Mutating a nanobody against a NUMOD1 domain-containing protein

The target is the NUMOD1 domain-containing DNA-binding protein of Paeniclostridium sordellii.

Target sequence, possibly a single domain: MNNKNKVRVIDELENEVYEFENLEDCCEFIGIERRKVTIYISQNSKFKGRYRIQLLEPIKTVKSKSLTIIDKLRDETIEFDSINKACDYLNTSRTNLNKAIKDERLFRKRYIIKYKK

Starting nanobody, numbered sequentially along the chain: QVQLQESGGGLVQAGGSLRLSCAVSGSTLSNLDMGWYRQAPGKQREFVASIFISGYTIYRDSVKGRFTISRDNAKNTVYLQMNSLKPEDTAVYYCNAIEPGPSGYRKLPLYWGQGTQVTVSS

Predicted structure:
Amino acid sequence: MNNKNKVRVIDELENEVYEFENLEDCCEFIGIERRKVTIYISQNSKFKGRYRIQLLEPIKTVKSKSLTIIDKLRDETIEFDSINKACDYLNTSRTNLNKAIKDERLFRKRYIIKYKK
Amino acid sequence: QVQLQESGGGLVQAGGSLRLSCAVSGSTLSNLDMGWYRQAPGKQREFVASIFISGYTIYRDSVKGRFTISRDNAKNTVYLQMNSLKPEDTAVYYCNAIEPGPSGYRKLPLYWGQGTQVTVSS
Repeated sequence: MNNKNKVRVIDELENEVYEFENLEDCCEFIGIERRKVTIYISQNSKFKGRYRIQLLEPIKTVKSKSLTIIDKLRDETIEFDSINKACDYLNTSRTNLNKAIKDERLFRKRYIIKYKK
Repeated sequence: QVQLQESGGGLVQAGGSLRLSCAVSGSTLSNLDMGWYRQAPGKQREFVASIFISGYTIYRDSVKGRFTISRDNAKNTVYLQMNSLKPEDTAVYYCNAIEPGPSGYRKLPLYWGQGTQVTVSS
């Protein structure tokens, strides 16, 4: 089974979760027009005040390289799906983080940062 | 049975940071889609962030760029790093877990933690 096209619906009113093979089945189940469903997904908003609709993988536009941050102080290994997420976590810029990765040195004397292969 | 325990909440000044943790037991974190919700007094519980098994993440718009969901699979723990905190972020934060199914339409198991209080003072 390919997860790429799977759609998740979280019924936040009843605390129930459903999964569908495609958007068409999802739309039929919750009663939403196919042309509207992508707006709710992209805005991450609730349909009928209850249904949160999610894709399990991003709509492909640009491939992002995953990163690992090893926090030597806390002895933690943390994964991120993009450099922007790692920057948000550390509250720093892409420029600062890319320089640390290139130089292969500890960021803030604490973090090892590297792309996953 | 999957059990979730949040920790790391507390009182923090506006503009400050906190990191919440959600320890998972009874299952392996790498088999779960994880998320954070929050609930302020007198309000409905609202979505904050999710991290899927693949590592893909999604966020509520109002926290995007300030909050980061992440995980350490070896420690079986999910994190929510909250930066640039605002008084409107004050809430009880709940971790949840969803067990994905192998195929087809189906109702999925959903698990919740007990919550941890975050209070942001001005």

Every structure and outcome here is a computational prediction rather than a laboratory measurement.

1. F52T and T57R alter the binder's CDR2, where F52 rests against target Q54 and L56, and T57 hydrogen-bonds to target K85. The pair is predicted to be strongly deleterious, and the starting design stays. No reliable binding geometry emerges. Threonine may cover too little of the surface under the phenylalanine ring, and arginine may repel K85.

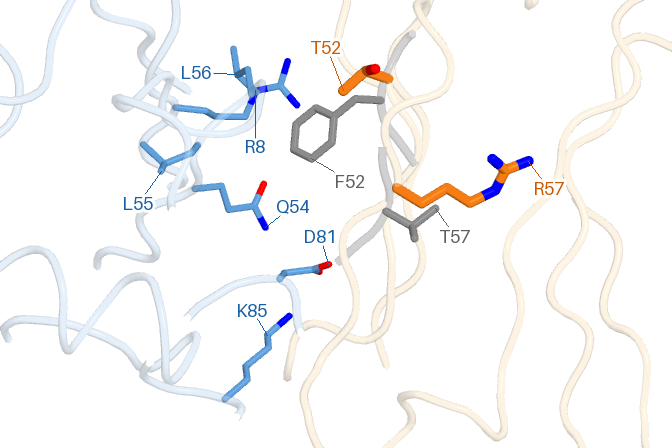
F52T and T57R near target Q54, L56 and K85, with old side chains in gray, new ones in orange and target residues in blue. In every panel, a dashed line is a polar contact in that particular model; some don't hold up in repeat predictions, and the text doesn't count them.

2. In CDR3, I98H replaces an isoleucine lying against target R8 and V17, and Y105V replaces a tyrosine touching target F20. By the model, this variant is far less likely to bind, and its placement is uncertain. Polar histidine may suit V17 poorly, or valine may be too short to reach F20.

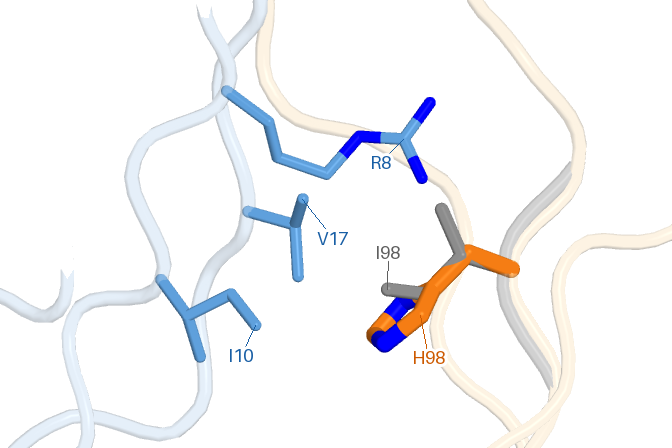
I98H, overlaid on the earlier design's pose, near target R8, I10 and V17.

3. D33S changes a CDR1 aspartate salt-bridged to target R8, while Y56W enlarges a CDR2 ring lying along target L56, E57 and P58. The predicted effect is negative. Serine holds R8 through a hydrogen bond, and tryptophan keeps E57 and P58 but loses L56. Either the missing charge pair or the reduced packing could be responsible.

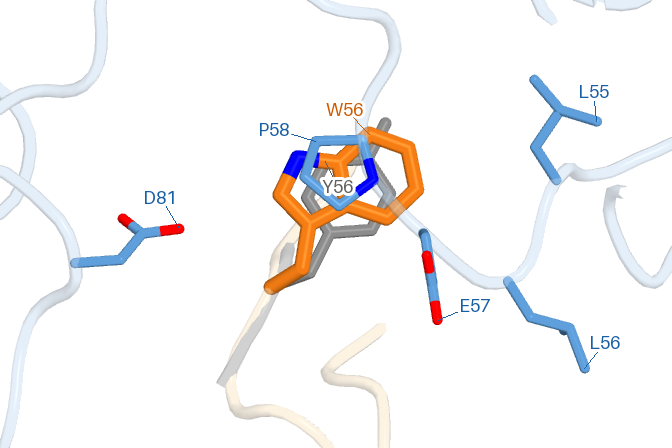
Y56W beside target L56, E57 and P58.

4. I98K and L108I change two CDR3 residues that both touch target V17. I98 also meets target R8, while L108 meets target E19 and forms a backbone hydrogen bond with V17. The mutations are predicted to weaken binding greatly, with no dependable complex. Lysine would bring a like charge toward R8, and isoleucine's branch near the backbone might disturb the fit.

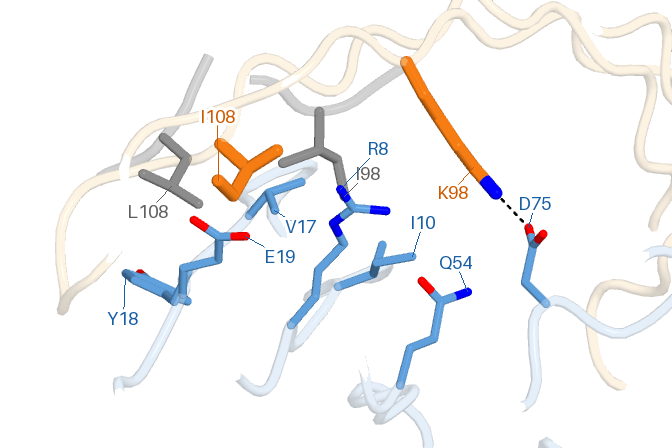
I98K and L108I with target R8, V17 and E19.

5. K107L and L108S alter neighbors in CDR3. K107 lies against target E16 and Y18, forming a salt bridge with the former, and L108 covers target V17 and E19. The predicted effect is strongly negative, and the nanobody cannot be placed with confidence. Losing the charge pair, the leucine's nonpolar bulk, or both could explain this.

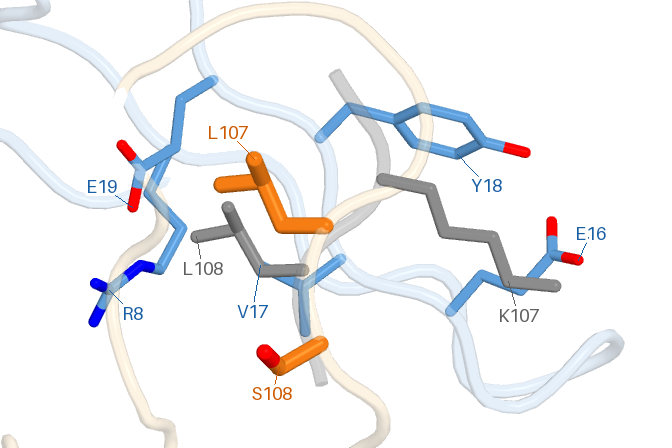
K107L and L108S along target E16, V17, Y18 and E19.

6. F52L and Y56D replace the CDR2 rings that together cover target Q54, L56, E57 and P58. Binding is predicted to be much weaker, and the new contacts are unresolved. Leucine offers no flat face for packing, and aspartate may be repelled by target E57.

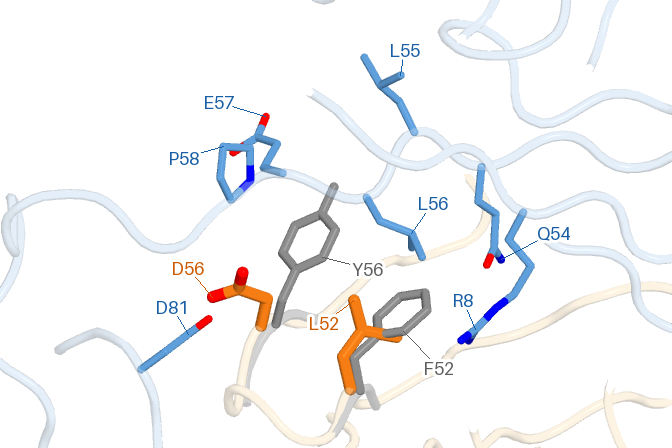
F52L and Y56D near target Q54, L56, E57 and P58.

7. G104D changes a CDR3 glycine whose backbone hydrogen-bonds to target E21, and L110F enlarges a CDR3 leucine touching target N15 and V17. The model finds binding far less likely and gives no trustworthy arrangement. An acid near E21, reduced loop flexibility and crowding by the ring are all possible causes.

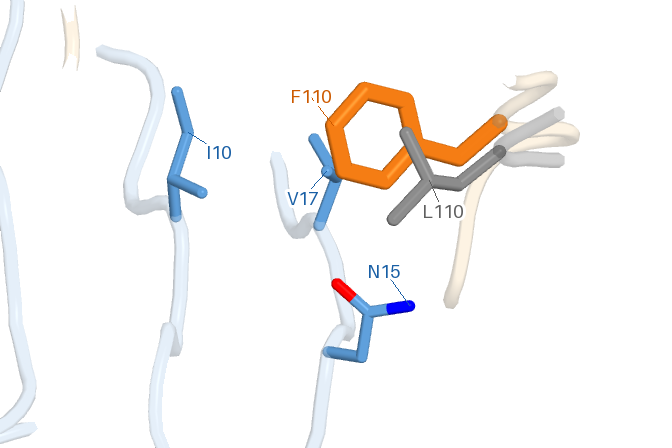
L110F with target I10, N15 and V17.

8. E99P changes a CDR3 residue with no steady target contact, and K107L again replaces the lysine that touches target Y18 and pairs with target E16. The variant is predicted to be neutral, so the starting design remains the best design so far. Proline makes no lasting contact, and leucine still touches E16 and Y18. The salt bridge thus seems dispensable, which points to L108S as the likelier problem in variant 5, unless proline compensates here.

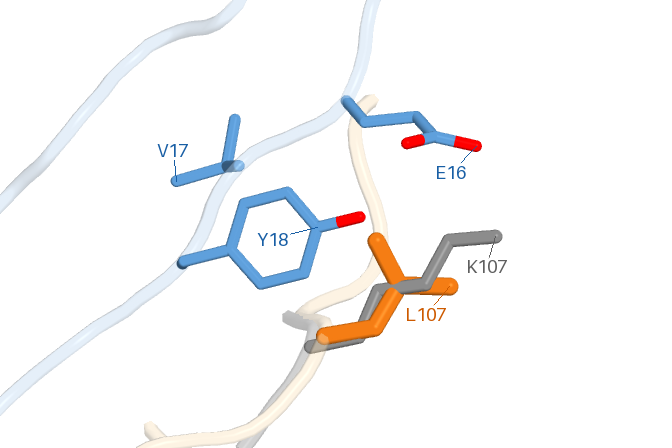
K107L beside target E16, V17 and Y18.

9. Y59E replaces a CDR2 tyrosine whose backbone hydrogen-bonds to target N44, and G101L replaces a CDR3 glycine that only grazes target K6 and E19. The pair is predicted to be beneficial and becomes the best design so far. Binder E59 forms a salt bridge with target K85, which also gains a hydrogen bond to the backbone of binder T57. Binder L101 has no steady partner, so the charge pair is the more evident explanation, although the mutations are not tested separately.

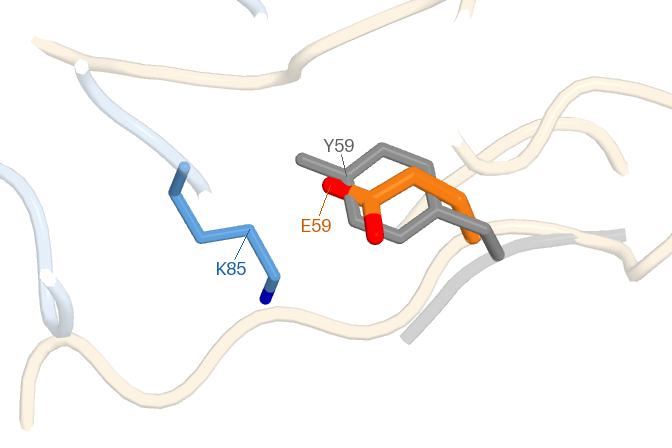
Y59E next to target K85.

10. On this new background, G55Q and Y56F alter CDR2. G55 brushes target D81, and Y56 lies along target L56, E57 and P58. The variant is predicted to weaken binding and is set aside. Phenylalanine keeps the ring contacts, and glutamine hydrogen-bonds to target E79, but binder framework residue R71 loses its backbone bond to E79. A side chain at position 55 may displace that pairing, though the missing hydroxyl could also matter.

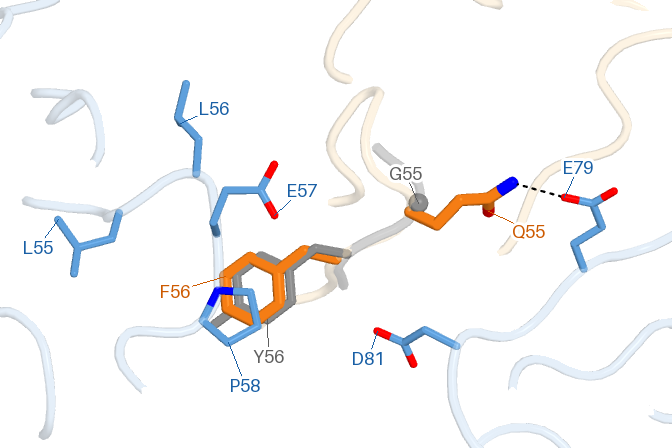
G55Q and Y56F with target L56, E57, P58, E79 and D81.

11. L101G restores glycine where the binder's leucine has no steady contact, and L110N replaces the leucine against target N15 and V17. The predicted effect is negative. The glycine backbone now hydrogen-bonds to target E19, and asparagine bonds to N15 while still touching V17. These new bonds may not repay the cost of stripping water from a polar group, or L101 may help the loop in a way the contacts do not show.

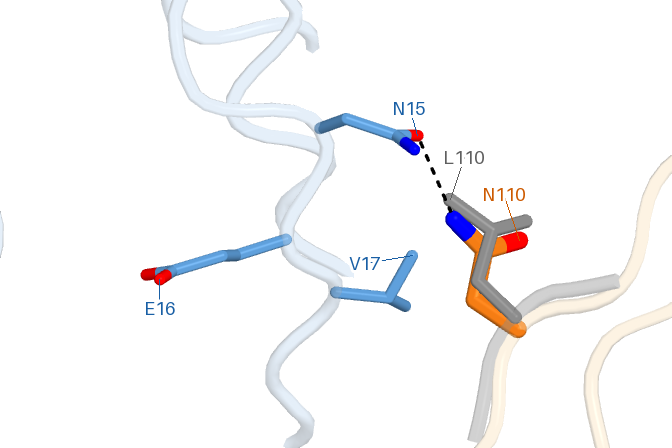
L110N near target N15, E16 and V17.

12. F52G removes the binder's ring from target Q54 and L56, and E59Y reverses the mutation that pairs with target K85. This combination is predicted to be highly deleterious, leaving no well-defined complex. Two CDR2 contacts are presumably lost at once, and glycine may also loosen the loop.

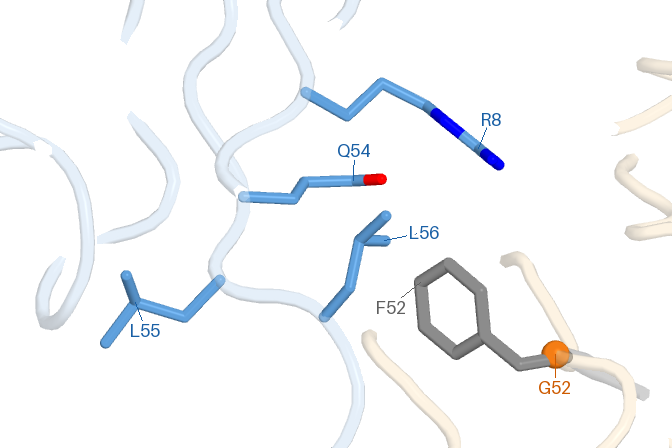
F52G with target R8, Q54 and L56.

13. F52Y adds a hydroxyl to the ring against target Q54 and L56, while L110D puts an acid in place of the leucine against target N15 and V17. By the model, the variant is much less likely to bind, and its orientation is unsettled. A charge against nonpolar V17 is plausibly costly, but the added hydroxyl cannot be cleared of blame.

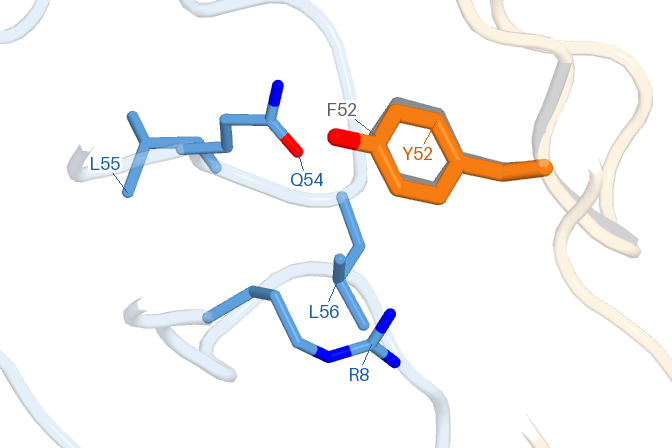
F52Y, superimposed on the earlier design's pose, near target Q54 and L56.

14. D33Q neutralizes the binder's salt-bridge partner for target R8. L108P replaces a leucine that here touches target R8, V17 and E19 and pairs with the V17 backbone. The predicted effect is strongly negative, with no reliable contacts to inspect. Proline lacks a backbone NH and may disrupt that pairing, while glutamine cannot balance the charge of R8.

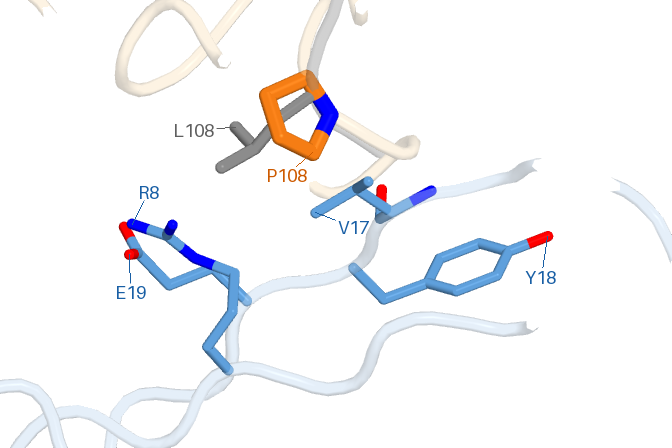
L108P, laid onto the earlier design's pose, with target R8, V17 and E19.

15. I53T changes a CDR2 residue without a steady target partner, and E59Y again replaces the glutamate paired with target K85. The variant is predicted to be deleterious. Tyrosine regains the backbone bond to target N44, but the salt bridge goes, along with binder T57's backbone bonds to target D81 and K85. This supports a role for E59 in organizing the patch, although I53T may contribute.

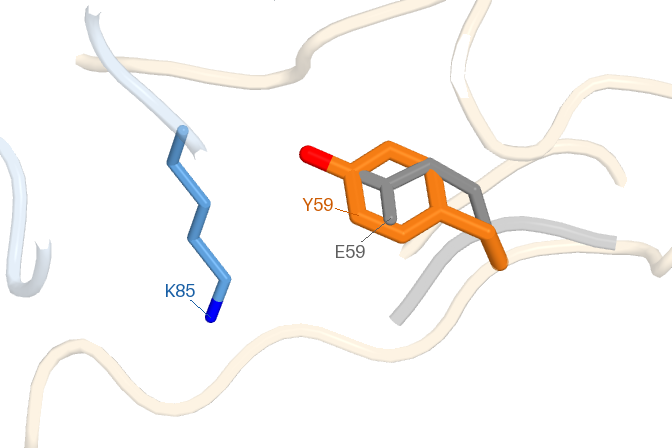
E59Y beside target K85.

16. L108K and L110I change the two CDR3 leucines on target V17. The first also touches target R8 and E19, and the second target N15. The mutations are predicted to weaken binding sharply. Lysine keeps the backbone bond to V17 but loses the side-chain packing, whereas isoleucine retains its contacts and adds target E16. Binder F52 also slips off target Q54. Backbone pairing alone therefore appears insufficient at position 108, though L110I may share the cost.

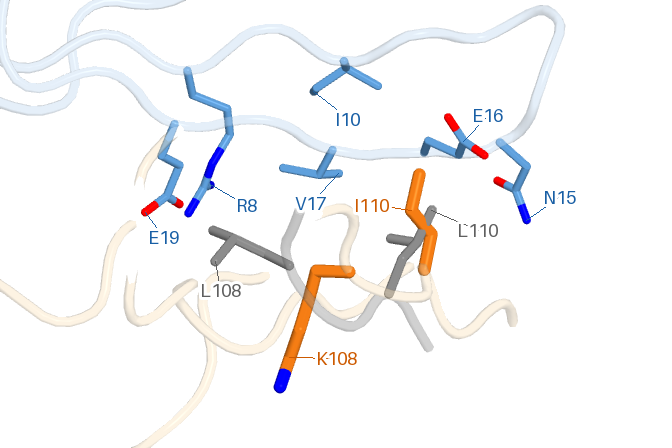
L108K and L110I among target R8, N15, V17 and E19.

17. S50T and I58L are conservative CDR2 mutations near target Q54, which S50 grazes and I58 rests against. The pair is predicted to strengthen binding and is carried forward with Y59E and G101L. Both new residues meet Q54 much as before, and binder E59 keeps its salt bridge to target K85 while no longer packing against it. The contacts do not explain the gain.

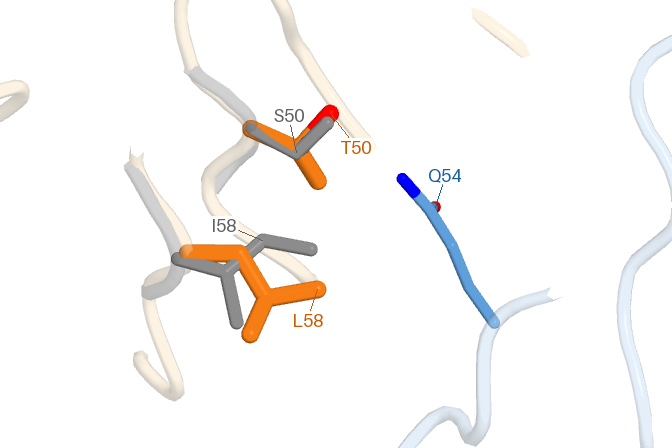
S50T and I58L around target Q54.

18. R106Y and L108F put rings into CDR3. R106 lies against target Y18, F20 and F29 and pairs with the backbone of target E19, while L108 covers target V17 and E19. The variant is predicted to be strongly deleterious and is not kept. No convincing complex forms in the model, perhaps because rigid rings fit poorly where the two backbones run close together.

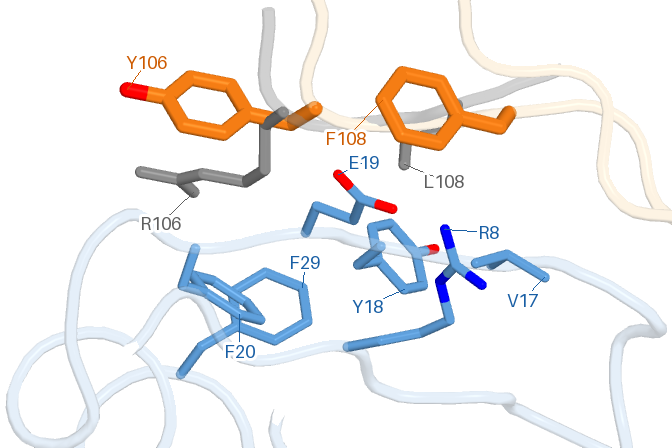
R106Y and L108F with target V17, Y18, E19, F20 and F29.

The best design overall is variant 17, carrying S50T, I58L, Y59E and G101L. By the model, it is far more likely to bind than the starting design, though confidence in its interface is moderate.

Final sequence: QVQLQESGGGLVQAGGSLRLSCAVSGSTLSNLDMGWYRQAPGKQREFVATIFISGYTLERDSVKGRFTISRDNAKNTVYLQMNSLKPEDTAVYYCNAIEPLPSGYRKLPLYWGQGTQVTVSS

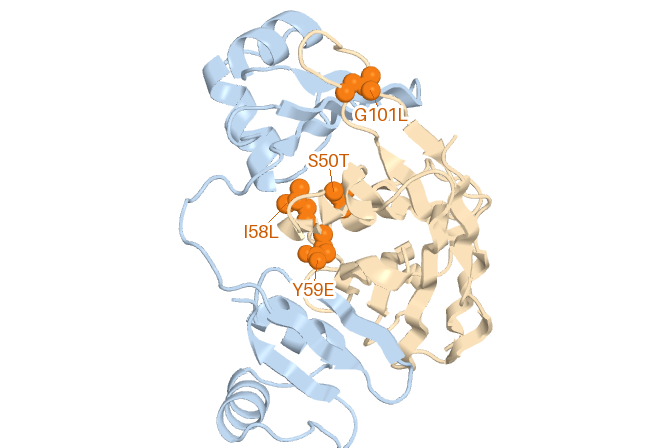
The final complex, with the target in pale blue, the binder in pale orange and the side chains changed by S50T, I58L, Y59E and G101L as orange spheres.

The predictions favor a CDR3 that runs alongside target residues 15 to 20, with binder R106 and L108 bonded to the target backbone and aliphatic I98, L108 and L110 gathered around target V17. Every variant that changes one of these three aliphatic residues fares worse, even with isoleucine for leucine. Charged, polar or aromatic replacements there look best avoided, as does proline at 108. The charge of binder K107 appears optional.

Elsewhere, the predictions favor acids at binder positions 33 and 59, facing target R8 and K85, and the original F52 and Y56 rings along target Q54 to P58. Binder T50 and L58 are favored together near target Q54, and L101 accompanies E59 without a clear role. Binder framework residues, including R19, T68, R71 and Y79, form a broad contact with the target between R74 and N91 that no variant mutates. Because all mutations come in pairs, each preference at a single position remains an inference.